Scientist: The site on this target, a DUF3224 domain-containing protein from Archangium, poses a mixed problem. Its strands offer charged Glu18 and Lys28 beside aromatic Trp16, Tyr54 and Tyr87, while nearby loops present His120, Ala121, Pro122 and Glu123. A binder has to bury rings and pair charges at once. The target sequence is: METTREVKAVFSISGWDEQPYAETDGVKLAKARYTKSYRGDLEGASVTESLMVYCTEGSATFVELERFEGRVLGRSGSFVIHSEGEYRAGFADSRGHIVPGTGTGELRTLTGETPYRAGHAPEHPVVFRLAFT
The starting antibody Fv, heavy chain then light chain, is: VH: EVQLVQSGAEVKKPGESLKISCKGSGYISIFDFDGWVRQMPGKGLEWMGVIYIYDSDIRYSPSFQGQVTISADKSISTAYLQWSSLKASDTAMYYCARGGPGGSDDNIIHAMKVWGKGTTVTVSS VL: QSVLTQPPSASGTPGQRVTISCSGSSSNIGRFDVYWYQQLPGTAPKLFIYRNNNRPSGVPDRFSGSKSGTSASLAISGLRSEDEADYYCAAWDSSLLLWVFGTGTKVTVL

In silico complex, binder last:
């Protein structure tokens, strides 16, 4: 059993393609595809597919799959994050984890939690809790 | 397609109040914002502040904090810029601009791609 | 106010290359992408460059951008009379938590 480590990085969102697909009484459903660039203990890029619900009170909820490709603590590979969260009052709060069995290359055994809080600034610090098992 | 239609030119006296408007259209995401930009005669562009449309989060440039009020009415897709007491130095062109991915095929989220034609405000006695 | 500094003017003859500098700091250009806006006389600004070196649809490929350290540059190759305009850089500033504009550069075609 390997020890969980804090993995610190900063990401920025480089593009956001969003398409609404339903709306009833102010409740809007949308799907988005967006890209991130990471620097720090994660170095690389990701593509995220997101399903979103916009609420009438100026909030939203989302579920996402994010595929990262690059390096984690100098180890090269890829993996998938499954996450969900809420947007309210200018901030998205995300809770996620690395999907078991999706790691490739030197990241085959990577696991852990990938929480973050993101506002309107063009970059977002994160502290993930990851382990190589 | 996003369009921004600004209210008409204004001629005012010092001490008077004023509220100008920017009516927008198009799809609204959490990243979409309306920004206000001042351009004094013969001068450059000055960022005044923004309102993030979906959640109404408002940010002011320090030079304009307390000098103007930014607001919106989402039911009519309109953003506002308001003065409680105009000064002659408020004479300028005022642009509104929409940033974010809404109404764009280029995925641009951190730039102002759509601009209104501007509202001329003249303050003189 | 903390702004991005540009030369007040630049000029060239048709066909020449003109460059416009934009000088910032570690709180803006040193960390964040640079954007460029063109303003033709009597009109609203228009986005010409995003994320340092990308062009929106409809902007000619003779416009290009670059960034190094805390400075950025807009280049116009093959200068044309229609390029006579004011050009502004812009970036996010982490101290202000907001966007800032450059001081502007008037390009004149001689």
């Amino acid at each position: 059993m390997e020890t969980t480590r804090e993995v610190k990085a900063v990401f920025s969102i480089s593009g956001w393609d969003e398409q609404p697909y339903a709306e009833t009484d102010g409740v809007k459903l949308a799907k988005a595809r967006y890209t991130k660039s990471y620097r720090g203990d994660l170095e690389g890029a990701s593509v995220t597919e997101s399903l979103m619900v916009y609420c009438t009170e100026g909030s939203a909820t989302f579920v996402e799959l994010e595929r990262f490709e690059g390096r984690v603590l100098g180890r090269s590979g890829s993996f998938v994050i499954h996450s969900e969260g809420e947007y309210r009052a200018g901030f998205a709060d995300s809770r996620g984890h690395i999907v078991p069995g999706t790691g490739t290359g030197e990241l085959r055994t990577l696991t852990g939690e990938t929480p973050y809080r993101a506002g309107h600034a063009p970059e977002h610090p994160v502290v993930f809790r990851l382990a190589f098992t | 397609e996003v369009q921004l239609v600004q209210s008409g030119a204004e001629v005012k006296k010092p001490g008077e109040s004023l509220k100008i408007s920017c009516k927008g259209s198009g799809y609204i995401s959490i990243f979409d914002f309306d920004g206000w930009v001042r351009q004094m005669p013969g001068k450059g562009l000055e960022w005044m502040g923004v309102i993030y449309i979906y959640d109404s989060d408002i940010r002011y440039s320090p030079s304009f904090q307390g000098q103007v009020t930014i607001s919106a009415d989402k039911s009519i897709s309109t953003a506002y810029l308001q003065w409680s007491s105009l000064k002659a130095s408020d004479t300028a062109m005022y642009y509104c601009a929409r940033g974010g991915p809404g109404g764009s095929d280029d995925n641009i989220i951190h730039a102002m791609k759509v601009w209104g034609k501007g509202t001329t405000v003249t303050v003189s006695s | 106010q903390s702004v991005l500094t540009q030369p007040p003017s630049a000029s060239g003859t048709p066909g020449q290359r003109v460059t416009i500098s934009c000088s910032g700091s570690s709180s803006n250009i040193g960390r964040f992408d640079v954007y460029w806006y063109q303003q033709l006389p009597g009109t609203a600004p228009k986005l010409f460059i995003y994320r340092n070196n990308n062009r929106p649809s409809g902007v000619p490929d003779r416009f290009s951008g670059s960034k190094s350290g805390t400075s950025a540059s807009l280049a116009i190759s093959g200068l044309r009379s229609e390029d006579e305009a004011d050009y502004y850089c812009a970036a996010w500033d982490s101290s202000l938590l907001l966007w800032v504009f450059g001081t502007g550069t008037k390009v004149t075609v001689l």

Colleague: H: and L: mark the binder's chains, each numbered sequentially; residues without a prefix are the target's. Both the structures and the verdicts on binding are computed, not measured. At the start, H:Tyr27 hydrogen-bonds to Glu18, H:Tyr54 packs among Tyr54, Gly58, Ser59 and Tyr87, and L:Arg31 forms a salt bridge with Glu123.

Scientist: The first variant pairs two CDR-H1 swaps, H:I28F and H:S29T. What happens?

Colleague: The pair is predicted to be tolerated, with no clear gain, so the working design stays as it is. H:Phe28 keeps the backbone hydrogen bond to Lys28 that H:Ile28 makes, and H:Thr29 packs on Glu18, which H:Ser29 only grazes. The small added contact probably matters little.

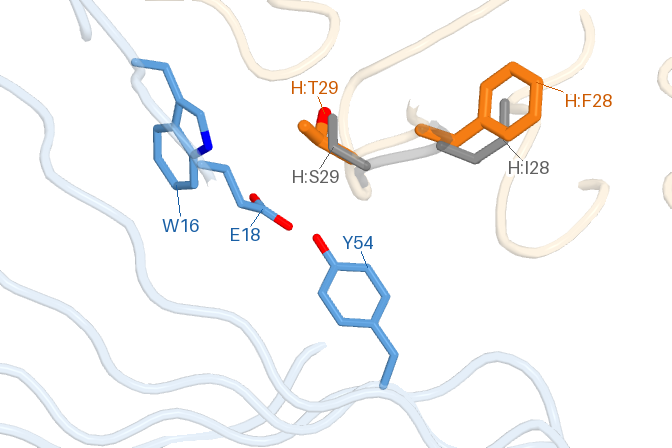
H:I28F and H:S29T, with old side chains in gray, new ones in orange and the target's Trp16, Glu18 and Tyr54 in blue. In every panel, a dashed line is a polar contact in that particular model; only those that persist from model to model count as bonds in the text.

Scientist: And on the light chain, L:F32S in CDR-L1 with L:R51Y in CDR-L2?

Colleague: The predicted effect is neutral, and neither swap is kept. L:Phe32 packs on Pro122 and Glu123, and L:Ser32 loses nearly all of that. L:Tyr51 still packs on Ser14 and hydrogen-bonds to its backbone, as L:Arg51 does. This edge of the site seems forgiving, at least to the pair.

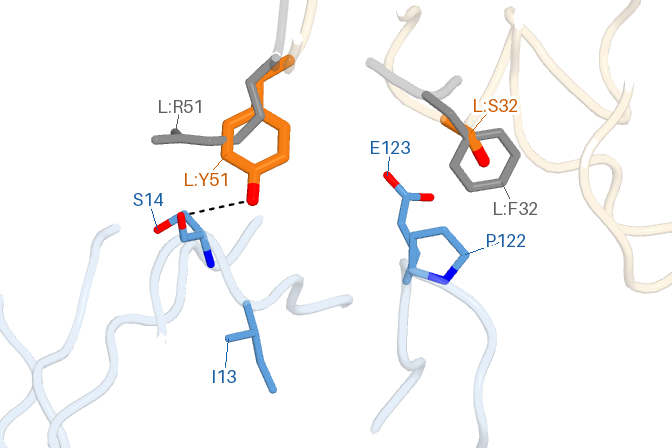
L:F32S and L:R51Y near the target's Ile13, Ser14, Pro122 and Glu123.

Scientist: Next come two CDR-H2 swaps, H:Y54F and H:D57Y. One removes a hydroxyl; the other trades an acid for an aromatic.

Colleague: Together they come out ahead in the prediction, and both enter the working design. H:Phe54 keeps all the packing of H:Tyr54 but gives up hydrogen bonds to the backbone of Cys55 and Ser59. H:Asp57 has only slight contact with the target, whereas H:Tyr57 packs on Ala89, Gly90 and His120. That new aromatic contact may outweigh the lost bonds, though the pair doesn't separate the two effects.

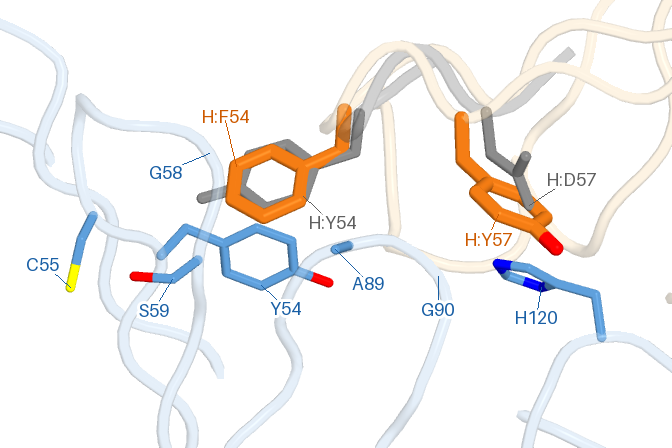
H:Y54F and H:D57Y among the target's Tyr54, Cys55, Gly58, Ser59, Ala89, Gly90 and His120.

Scientist: Can a flexible side chain stand in for the CDR-L3 tryptophan, as in L:W92M?

Colleague: It is predicted to be damaging, so L:Trp92 stays. The tryptophan packs on Ala121 and Pro122; the methionine reaches only Pro122. H:His110 also loses its packing on Pro122. A likely reason is that methionine offers less surface than the broad aromatic ring.

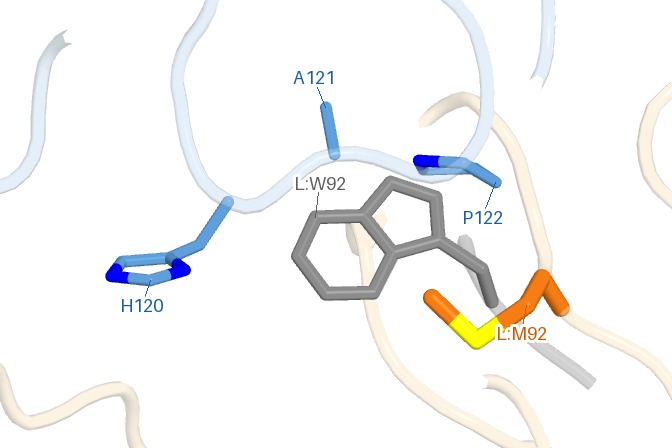
L:W92M beside the target's His120, Ala121 and Pro122.

Scientist: Back in CDR-H2, what about H:Y52R with H:Y57W?

Colleague: This variant comes out behind in the prediction, and the working design is unchanged. H:Arg52 replaces the packing of H:Tyr52 on His120 with hydrogen bonds to Tyr87 and His120. H:Trp57 still packs on Gly90 and His120 but loses Ala89. The new polar contacts apparently don't compensate, though neither swap can be blamed alone.

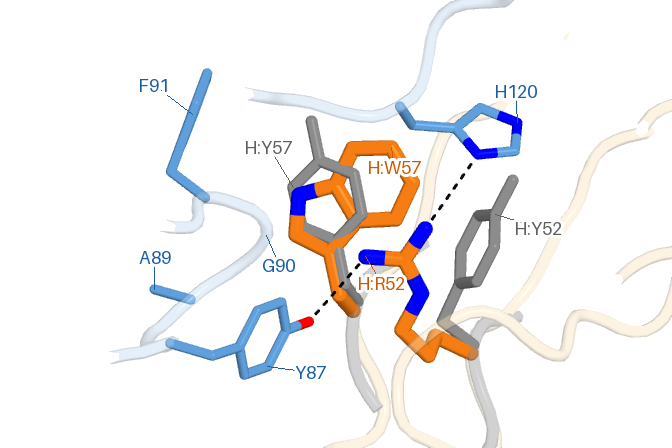
H:Y52R and H:Y57W near the target's Tyr87, Ala89, Gly90, Phe91 and His120.

Scientist: H:Y27W puts a larger aromatic in CDR-H1. Does it help?

Colleague: No, it is expected to reduce affinity, and H:Tyr27 remains. H:Trp27 keeps the hydrogen bond to Glu18 and packs on Pro20, Lys28 and Tyr54, but no longer on Glu18. Next door, H:Ile28 loses its backbone bond to Lys28. The extra bulk may disturb that neighbor.

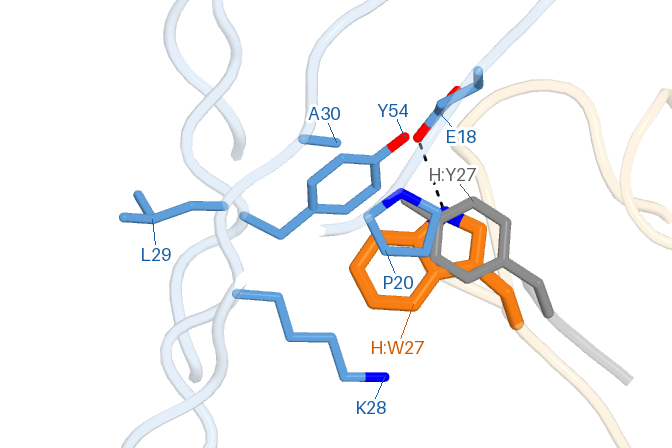
H:Y27W with the target's Glu18, Pro20, Lys28, Leu29, Ala30 and Tyr54.

Scientist: H:I28F now comes alone, without H:S29T. Same result as before?

Colleague: Far from it: the swap is predicted to be strongly damaging and is dropped. This time H:Phe28 has no lasting contact with the target, so the backbone bond to Lys28 is gone, as is the distant salt bridge from L:Arg31 to Glu123. Losing both plausibly explains the drop. Why the earlier pair kept its bond is unclear, since the rest of the design has changed too.

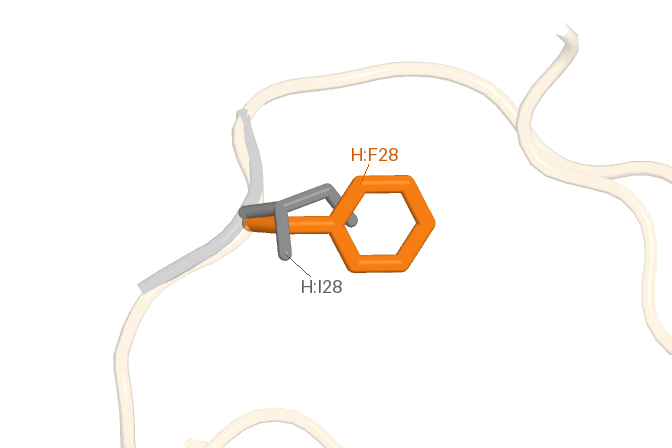
H:I28F, with no target residue close enough to be drawn.

Scientist: What if H:Phe54 grows, through H:F54W?

Colleague: The predicted effect is negative, so phenylalanine stays. H:Trp54 gains hydrogen bonds to the backbone of Gly58 and Ser59 and packs on Cys55, but loses its packing on Ser59 and Tyr87. The larger ring probably fits this patch less well.

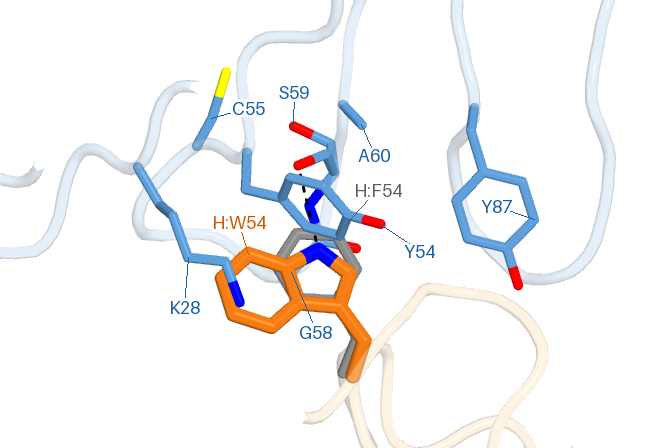
H:F54W with the target's Lys28, Tyr54, Cys55, Gly58, Ser59, Ala60 and Tyr87.

Scientist: Then H:I28L together with L:R31I, one subtle swap and one that removes a charge?

Colleague: The pair falls far behind in the prediction, and neither is carried forward. H:Leu28 loses the backbone bond to Lys28. L:Ile31 cannot make the salt bridge with Glu123, though its backbone now bonds to Arg39. H:Tyr27 also loses its hydrogen bond to Glu18. The missing positive charge is a likely part of the problem, but the swaps can't be separated.

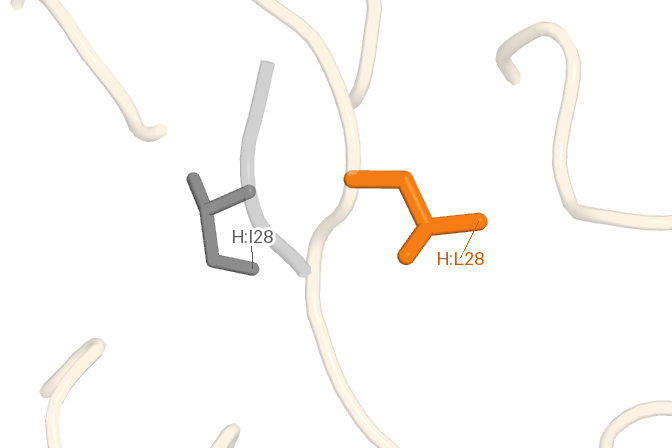
H:I28L, with no target residue close enough to be drawn.

Scientist: H:Y27E with L:R31K keeps a positive charge on the light chain. Is that enough?

Colleague: Apparently not; the variant is predicted to be heavily damaging, and the working design holds. H:Glu27 gains a salt bridge with Lys28 but loses the hydrogen bond and packing to Glu18. L:Lys31 makes only faint contact with Glu123, without the salt bridge. One new charge pair seems not to repay those losses, whichever swap matters more.

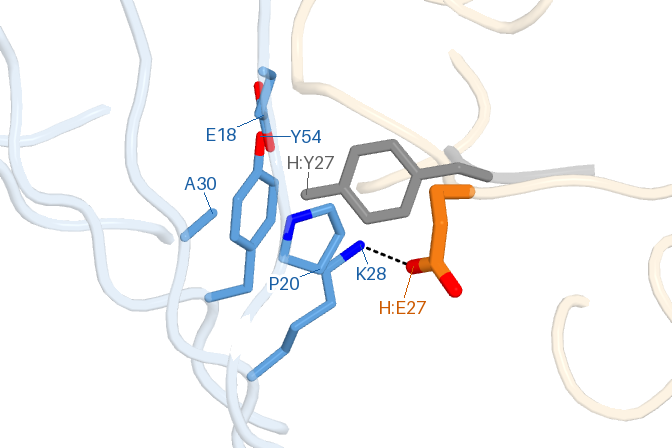
H:Y27E near the target's Glu18, Pro20, Lys28, Ala30 and Tyr54.

Scientist: How does H:Y57H do, with a smaller aromatic ring?

Colleague: It is expected to reduce affinity, so H:Tyr57 stays. Histidine packs only on Gly90, losing Ala89 and His120. With no other swap involved, this suggests that tyrosine's larger ring is worth having here.

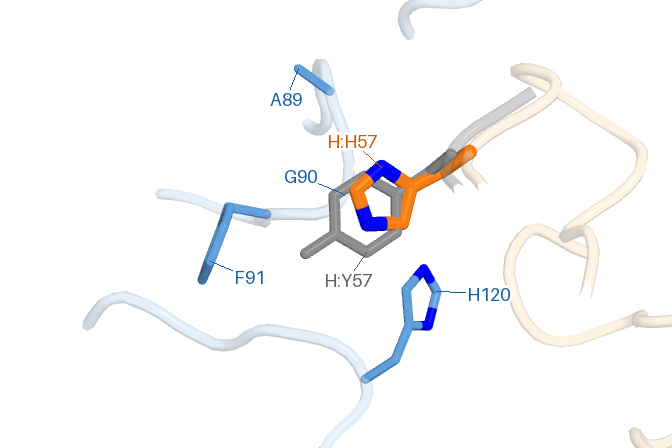
H:Y57H with the target's Ala89, Gly90, Phe91 and His120.

Scientist: And H:I30V with H:F54S?

Colleague: That variant is predicted to be damaging, and both swaps are dropped. H:Val30 keeps every contact of H:Ile30: the backbone bond to Tyr54 and the packing on Tyr54 and Tyr87. H:Ser54 merely touches Tyr54 and Gly58. The lost aromatic packing is the likelier cause, though the pair doesn't prove it.

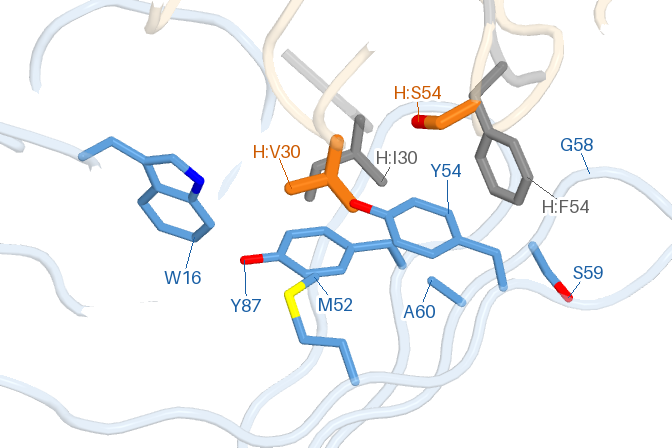
H:I30V and H:F54S with the target's Trp16, Met52, Tyr54, Gly58, Ser59, Ala60 and Tyr87.

Scientist: In CDR-H3, does H:H110F improve the packing on Pro122?

Colleague: The prediction puts it behind, and H:His110 is retained. Phenylalanine packs on Pro122 just as histidine does. H:Tyr57 loses Ala89 while H:Ile109 gains Gly15, so the contacts give no clear explanation.

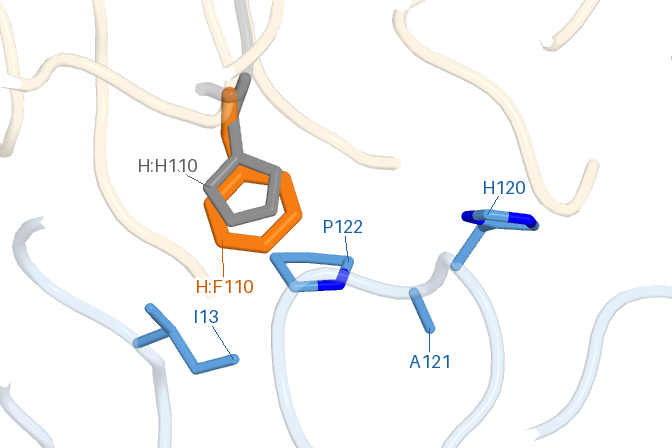
H:H110F near the target's Ile13, His120, Ala121 and Pro122.

Scientist: L:P56L changes a CDR-L2 residue. Does it touch the target?

Colleague: Neither the old nor the new residue does, yet the swap is predicted to be advantageous and joins the working design. The one contact gained is elsewhere, a hydrogen bond from H:Tyr27 to Lys28. Nothing at position 56 itself explains the gain.

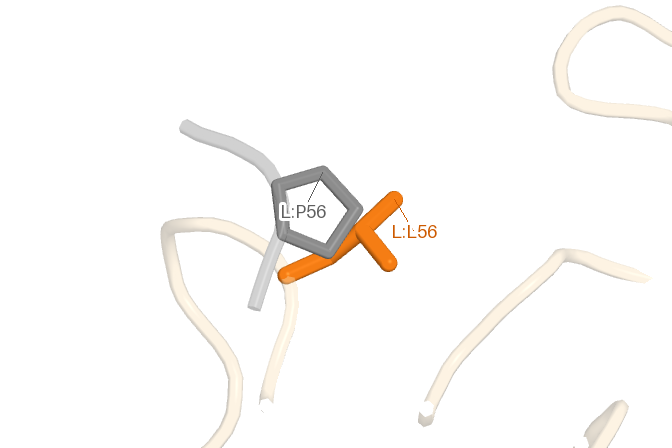
L:P56L, with no target residue close enough to be drawn.

Scientist: What about the CDR-H3 pair H:D106K and H:N107D?

Colleague: It comes out ahead in the prediction, and both swaps are kept. H:Asp106 has no lasting contact, while H:Lys106 packs on Asp17, forms a salt bridge with it and shares a backbone-to-backbone hydrogen bond with Trp16. H:Asp107 gives up the packing of H:Asn107 on Gly15 and Trp16 and its hydrogen bond to Trp16's backbone. The new opposite-charge pairing probably outweighs that loss, but the swaps aren't tested apart.

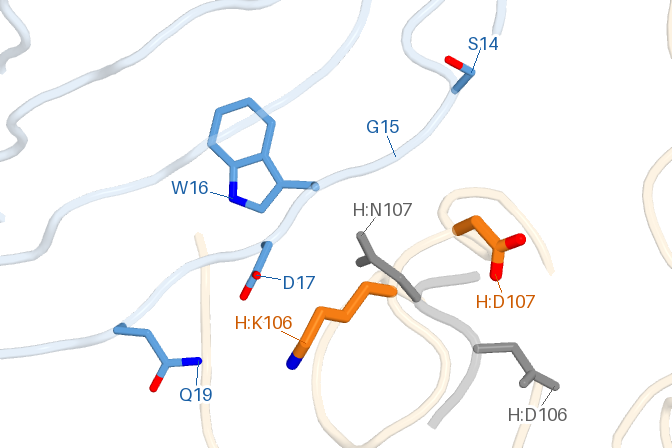
H:D106K and H:N107D near the target's Ser14, Gly15, Trp16, Asp17 and Gln19, with the old binder laid onto the new pose.

Scientist: Where does that leave the working design?

Colleague: It carries H:Y54F, H:D57Y, H:D106K, H:N107D and L:P56L, and is predicted to be far better than the start. This best design reads: VH: EVQLVQSGAEVKKPGESLKISCKGSGYISIFDFDGWVRQMPGKGLEWMGVIYIFDSYIRYSPSFQGQVTISADKSISTAYLQWSSLKASDTAMYYCARGGPGGSDKDIIHAMKVWGKGTTVTVSS VL: QSVLTQPPSASGTPGQRVTISCSGSSSNIGRFDVYWYQQLPGTAPKLFIYRNNNRLSGVPDRFSGSKSGTSASLAISGLRSEDEADYYCAAWDSSLLLWVFGTGTKVTVL

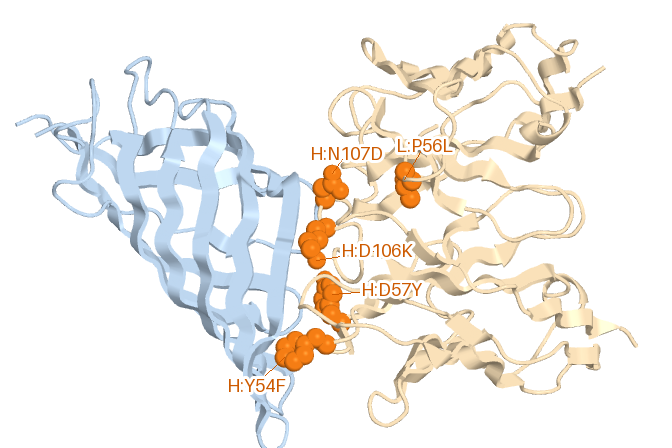
The whole final complex, target pale blue and binder pale orange, with side chains that differ from the start as orange spheres.

Scientist: So what does this target want from a binder?

Colleague: The predictions favor mid-sized aromatics on the heavy chain. Tyrosine suits H:27, where it meets Glu18, Pro20 and Lys28; tryptophan does worse there, as does glutamate in a pair. Phenylalanine suits H:54, against Tyr54 and Tyr87, better than tryptophan or, in a pair, serine. Tyrosine suits H:57, beside Ala89, Gly90 and His120, better than histidine alone.

On the light chain, they favor tryptophan at L:92 over Ala121 and Pro122, and arginine at L:31 facing Glu123, though L:31 is only ever changed alongside H:27 or H:28. A lysine at H:106 looks useful against Asp17, with the same caution about its partner swap.

What to avoid is trading broad packing for a few polar contacts, or disturbing H:Ile28, whose backbone bond to Lys28 is lost in both variants that fall far behind after changing it. The benefit of L:P56L and the preference for H:His110 remain unexplained, so they are observations about this design rather than rules.